Side-chain replacements in a nanobody against a DUF736 protein

The target, a DUF736 domain-containing protein from Maritalea myrionectae: MTNEPNIIRFESAEIIGSKGEGRLATLTFDELIFAEPVNSDNEKAPTHQLFANSPRGARVQIGAIWQRENQKGEPYLSITIPQLHFRANLGKAAGQDEQEVQAIIPWNS

The starting nanobody, numbered sequentially like the target: QVQLQESGGGLVQPGGSLRLSCAASGSTIRRASLGWYRQPPGKQREWVATISFKGRTNYADSVKGRFAISRDNAKNTVYLQMNDLKPEDTAVYYCNAAVLNRESWGQGTQVTVSS

Folding the sequences together gives this model.
Amino acid sequence: MTNEPNIIRFESAEIIGSKGEGRLATLTFDELIFAEPVNSDNEKAPTHQLFANSPRGARVQIGAIWQRENQKGEPYLSITIPQLHFRANLGKAAGQDEQEVQAIIPWNS
Amino acid sequence: QVQLQESGGGLVQPGGSLRLSCAASGSTIRRASLGWYRQPPGKQREWVATISFKGRTNYADSVKGRFAISRDNAKNTVYLQMNDLKPEDTAVYYCNAAVLNRESWGQGTQVTVSS
Repeated sequence: MTNEPNIIRFESAEIIGSKGEGRLATLTFDELIFAEPVNSDNEKAPTHQLFANSPRGARVQIGAIWQRENQKGEPYLSITIPQLHFRANLGKAAGQDEQEVQAIIPWNS
Repeated sequence: QVQLQESGGGLVQPGGSLRLSCAASGSTIRRASLGWYRQPPGKQREWVATISFKGRTNYADSVKGRFAISRDNAKNTVYLQMNDLKPEDTAVYYCNAAVLNRESWGQGTQVTVSS
């Protein structure tokens, strides 16, 4: 369900390598977003490119999803959308055990 | 989904060395956190060593200085070099690969340290 705000659903529980669709809702931006997996052997490349549709339906690359590592060495995924100055982590959605359903958790929330 | 197969176990005398290998198939390990666990006879499975996707290593206190985990992403393989082996290292050793919260486990390889 792409109608739930600040949720992105991937086609597979193996999120890296899988397409995703979701909705990012902020005070100034409320649009469907699309994650396309990046086909790269470089682990420093983004895992996905992020897209949204312009008002007239053009597909616009708005940012990326990245695999990061916390201070304990544990991997996580993050989103950057530079034009919005937006950064977030992906995490387990409240009330969901499905790995393909990820909450968009802003860094400064 | 990554599939894991361990090899290199066997019988070794105390003070000896073994090198375990864990070959991955089905998916690349480049973005995975990799680990070794062991289950001694009659005991619960315990953590041994981890290597992150960026190469950061961590070890259980009982094996520090004796064991070394490494990875070869091009060969899709993770290794455990075990030196100065002791009878208490006797266990079935399992390879683990995790991408985010999804884990895969190998079937295990027996290591027996006995005089």

The site spans the target's strands around Gln67 and Tyr76 and its loops around Ile15 and Glu43. The nanobody's CDR1 reaches the Glu43 loop, CDR2 lies along Gln67 to Gln71, and CDR3 meets a hydrophobic patch of Ile15, Tyr76 and Leu77. Every structure here, and every gain, loss or tie in binding, is computed rather than measured. Each variant makes one replacement in the template, the best nanobody so far, and is compared with it.

How does the R31S variant stack up against the template on predicted binding? Roughly level. Arg31 in CDR1 lies against the target's Ile16, Glu43, Thr47 and Gln67 and hydrogen-bonds to the backbone of Glu43 and Ala45. Serine loses that reach but keeps Ile16 and the backbone bond to Gln67, adding a side-chain bond to Gln67 that may compensate. Arg31 stays.

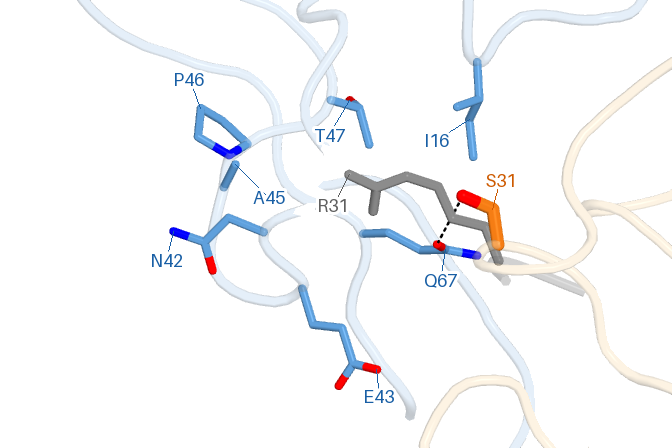
R31S, with the old side chain in gray, the new one in orange, and target residues including Ile16, Glu43 and Gln67 in blue. In every panel, a dashed line is a polar contact in that particular model; a bond that most other predictions lack is treated as absent in the text.

Does F53H reduce predicted affinity? Yes, it seems to decrease. Phe53 in CDR2 rests against the target's Gln67, Arg68 and Pro75. The smaller, more polar histidine may cover this surface less well, but the variant cannot be placed reliably, so the reason is uncertain. Phe53 stays.

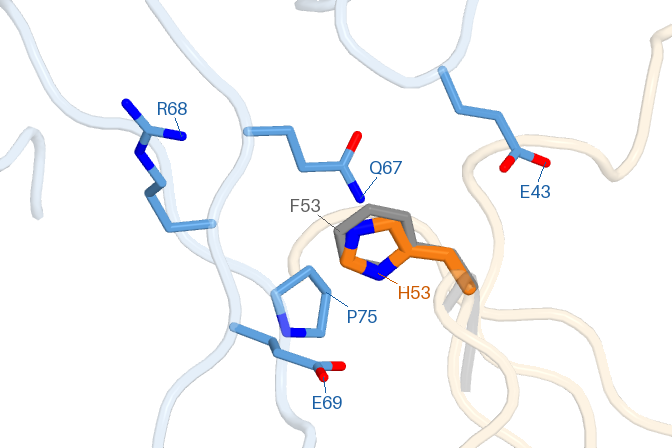
F53H beside the target's Gln67, Arg68 and Pro75.

Is the L100F variant predicted to hold the target more tightly? Seemingly yes. Leu100 in CDR3 touches the target's Ile15, Tyr76 and Leu77. Phenylalanine keeps these and extends to Leu90 and Gln102, probably filling the hydrophobic patch better. The binder's Arg56 also gains a salt bridge with the target's Glu69. This variant becomes the template.

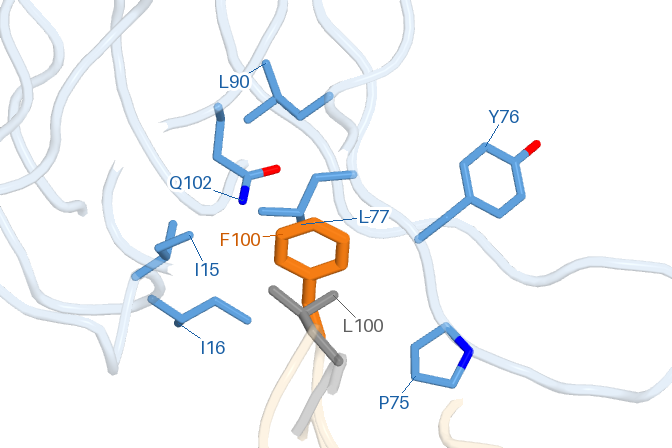
L100F among the target's Ile15, Tyr76, Leu77, Leu90 and Gln102.

What is the computed effect of N101R on binding? Neutral. Asn101 in CDR3 only grazes the target's Ile15 and Gln99. Arginine meets the target's Lys92 and forms hydrogen bonds with Gln99 and Gln102, but placing a positive charge beside a lysine may offset the benefit. Asn101 stays.

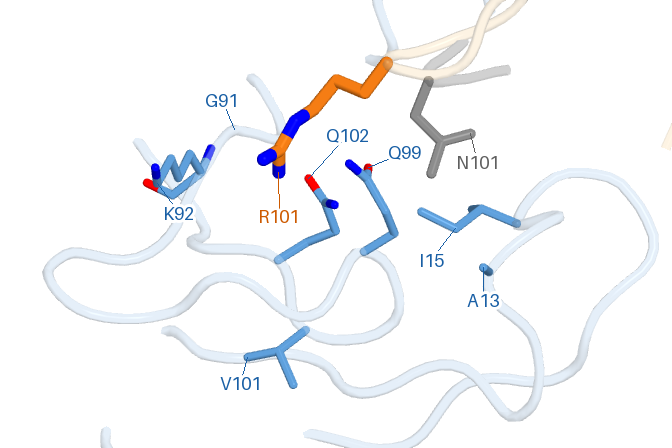
N101R near the target's Lys92, Gln99 and Gln102.

What would you expect F100W to do to binding strength? Probably weaken it greatly, by the prediction. Tryptophan still touches the target's Ile15, Tyr76 and Leu77 but loses Leu90 and Gln102. Its larger ring system may be unable to settle as phenylalanine does. Phe100 stays.

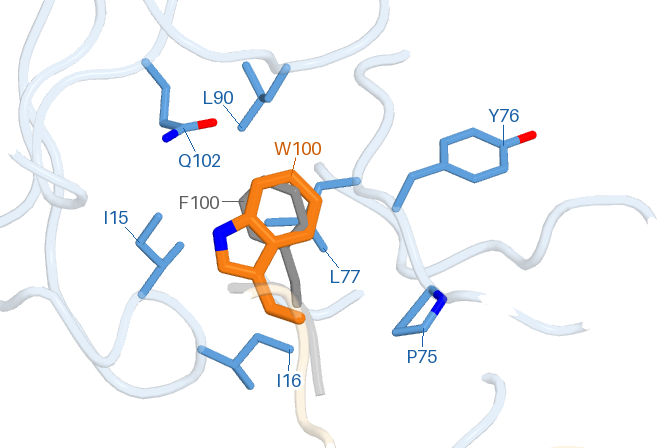
F100W with the target's Ile15, Tyr76, Leu77 and Leu90.

Where does the R31K variant stand in predicted binding? Behind the template. Lysine keeps the positive charge but loses arginine's contacts with the target's Ile16, Glu43 and Thr47 and its bonds to the loop backbone. Only its own backbone bond to Gln67 remains. Since serine keeps Ile16 and is tolerated, contact there may matter more than charge. Arg31 stays.

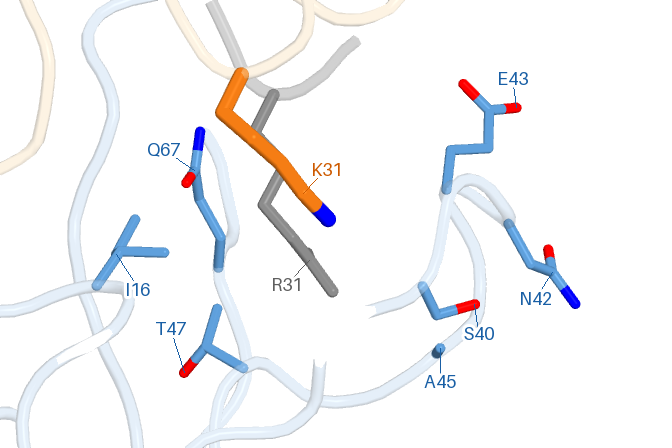
R31K near the target's Ile16, Glu43, Thr47 and Gln67.

Does A98K lower the modelled affinity? No, it seems to increase. Ala98, at the base of CDR3, merely brushes the target's Pro75. Lysine is long enough to form a salt bridge with the target's Glu74, the likely source of the gain, and the binder's Ser52 also settles against Gly73. Lys98 joins the template.

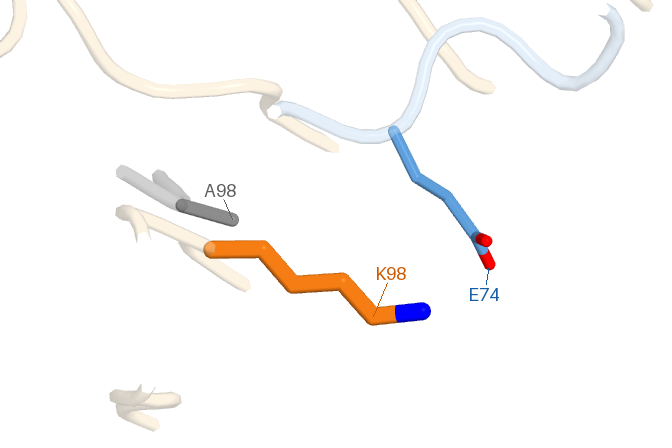
A98K and the target's Glu74.

Does the V99K variant grip more tightly in the prediction? Seemingly not; its grip stays similar. Val99 in CDR3 has only marginal contact with the target's Pro75, whereas lysine forms a salt bridge with Glu14. A charge pair can be worth little when water solvates both partners well, which may apply here. Val99 stays.

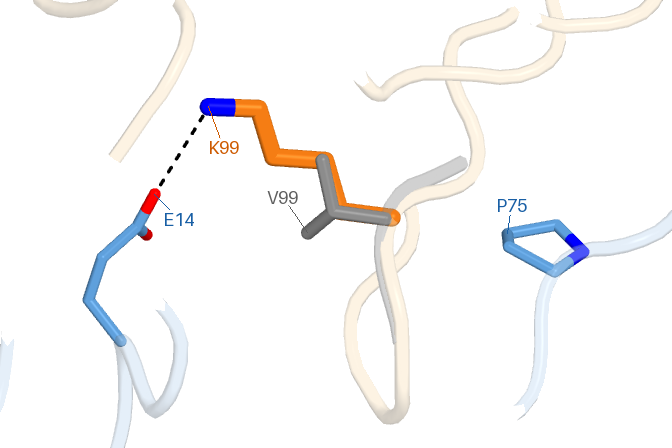
V99K with the target's Glu14 and Pro75.

How is K54N predicted to affect binding? Neutrally. Lys54 in CDR2 lies against the target's Glu69 without forming a salt bridge. Asparagine keeps the contact and adds a hydrogen bond, perhaps an even trade for the lost charge. Lys54 stays.

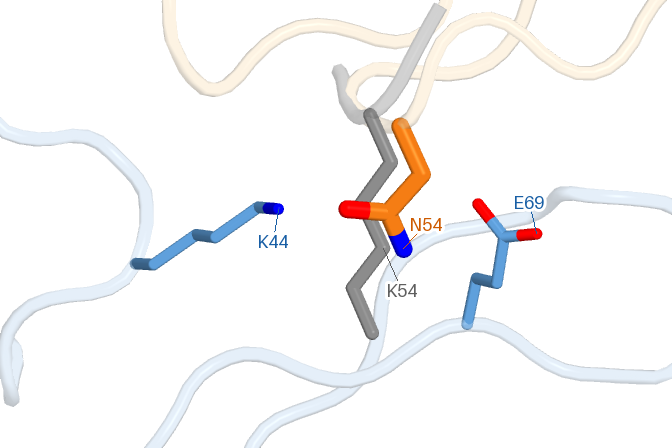
K54N near the target's Lys44 and Glu69.

What, if anything, should F53Y do to predicted binding? Probably nothing. In the present template, Phe53 contacts the target's Gln67, Arg68 and Glu69. Tyrosine keeps these, reaches Glu43 and hydrogen-bonds to the Gln67 backbone. Taken with the histidine result, this suggests that the six-membered ring matters and the hydroxyl is optional. Phe53 stays.

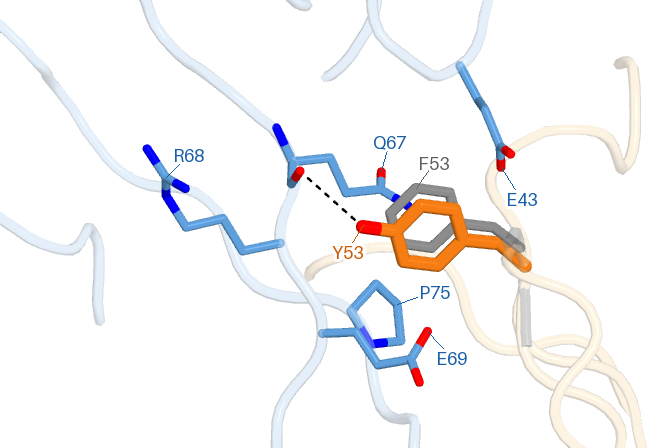
F53Y beside the target's Glu43, Gln67, Arg68 and Glu69.

How does the S27R variant compare on computed binding? About even with the template. Ser27 in CDR1 scarcely reaches the target's Glu14. Arginine lies against it, forms a salt bridge and bonds to the Ile16 backbone. As with V99K, pairing with Glu14 brings no clear benefit. Ser27 stays.

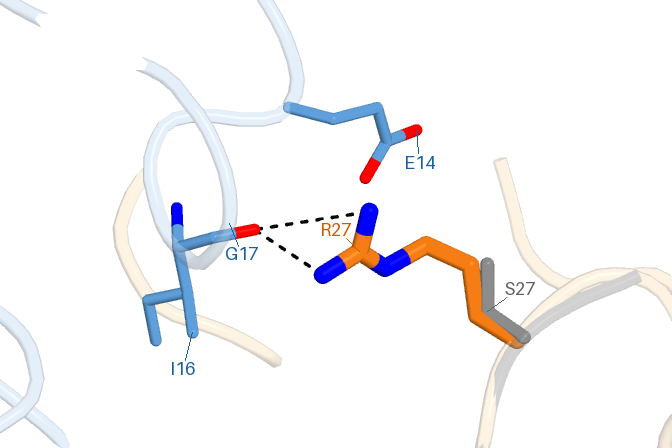
S27R with the target's Glu14 and Ile16.

Does F100M reduce predicted affinity? Yes, and sharply. Methionine retains the target's Leu77 but loses Ile15, Tyr76, Leu90 and Gln102. Although hydrophobic, its slender, flexible chain apparently cannot cover the patch as a flat ring does. Phe100 stays.

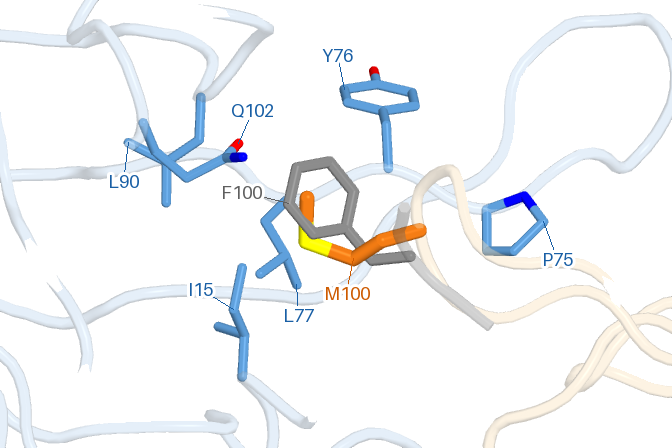
F100M among the target's Ile15, Tyr76, Leu77 and Leu90.

Is the R31Y variant expected to hold on more firmly? Seemingly not; its grip is much the same. Tyrosine gives up arginine's bonds to the target's Glu43 loop but rests against Ile16 and Gln67 and keeps the backbone bond to Gln67. The binder's Arg30 gains a bond to the target's Ser40 backbone. Like serine, and unlike lysine, tyrosine preserves the Ile16 contact, which may explain the tolerance. Arg31 stays.

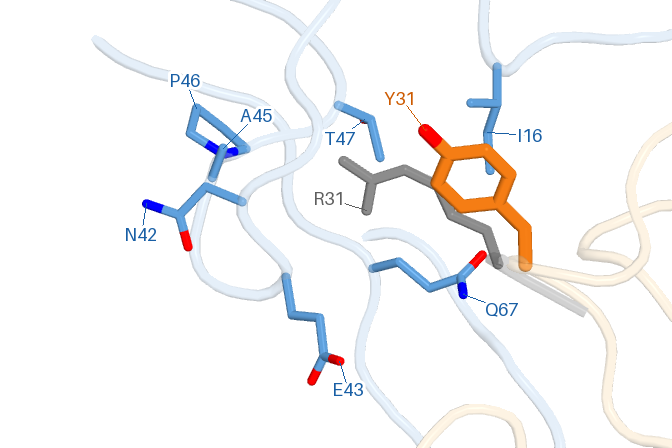
R31Y near the target's Ile16, Glu43 and Gln67.

What is the predicted effect of F100L on binding? Strongly negative. Restoring leucine keeps the target's Ile15, Tyr76 and Leu77 but gives up Leu90 and Gln102. Every alternative tried at position 100 misses these residues, which supports the idea that reaching them is phenylalanine's advantage. Phe100 stays.

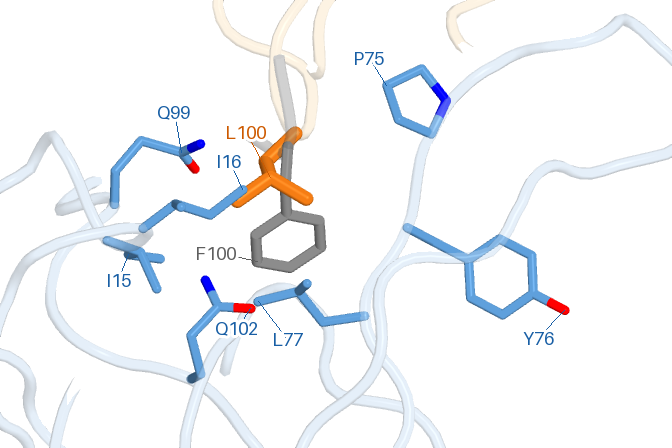
F100L with the target's Ile15, Tyr76, Leu77 and Gln102.

What would you expect S33L to do to binding strength? Probably strengthen it, by the prediction. Ser33 in CDR1 hydrogen-bonds to the backbone of the target's Gly73. Leucine gives that up to lie against Gly73 and Glu74. Glycine leaves the strand's backbone uncovered, and burying that surface plausibly outweighs the lost bond. Leu33 joins the template.

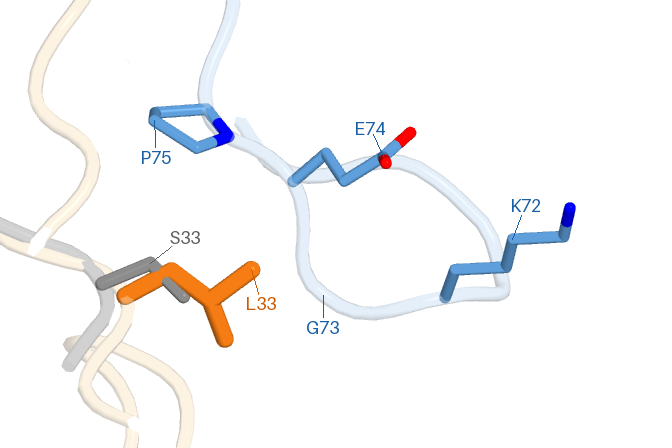
S33L beside the target's Gly73 and Glu74.

How does N101R stack up on predicted binding against this updated template? Roughly level again. The binder's Asn101 now bonds to the target's Gln99 through both backbone and side chain. Arginine keeps the backbone bond and trades the other for contact with the target's Lys92, apparently an even exchange. Asn101 stays.

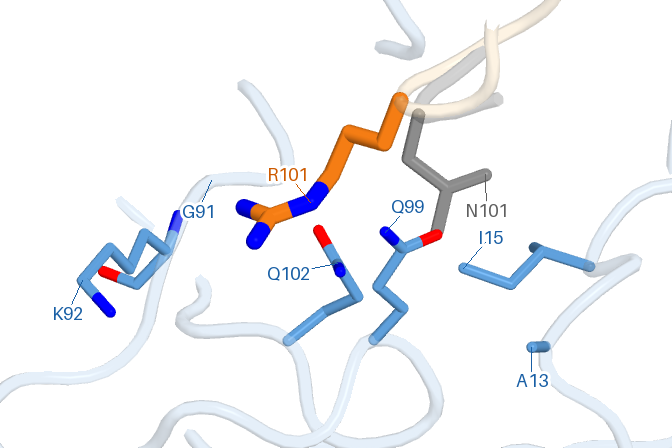
N101R with the target's Lys92 and Gln99.

The best design carries S33L, A98K and L100F. Its modelled interface is confident, and it is predicted to bind far better than the starting nanobody.

Its sequence: QVQLQESGGGLVQPGGSLRLSCAASGSTIRRALLGWYRQPPGKQREWVATISFKGRTNYADSVKGRFAISRDNAKNTVYLQMNDLKPEDTAVYYCNAKVFNRESWGQGTQVTVSS

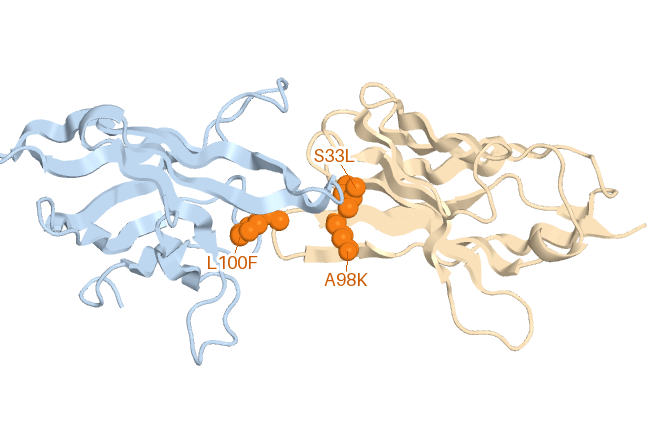
The whole final complex, with the target in pale blue, the binder in pale orange and the side chains that differ from the start as orange spheres.

The predictions favor, above all, phenylalanine at binder position 100, spanning the target's patch from Ile15 and Tyr76 to Leu90 and Gln102. They also favor lysine at binder position 98 to pair with the target's Glu74, leucine at 33 to cover Gly73, and phenylalanine or tyrosine at 53 along Gln67 to Glu69. Binder position 31 accepts arginine, serine or tyrosine, all of which touch the target's Ile16.

They disfavor tryptophan, methionine or leucine at binder position 100, histidine at 53 and lysine at 31. New salt bridges to the target's Glu14, and the replacements tried at binder positions 54 and 101, bring no clear predicted gain, so an added polar contact is not enough in itself.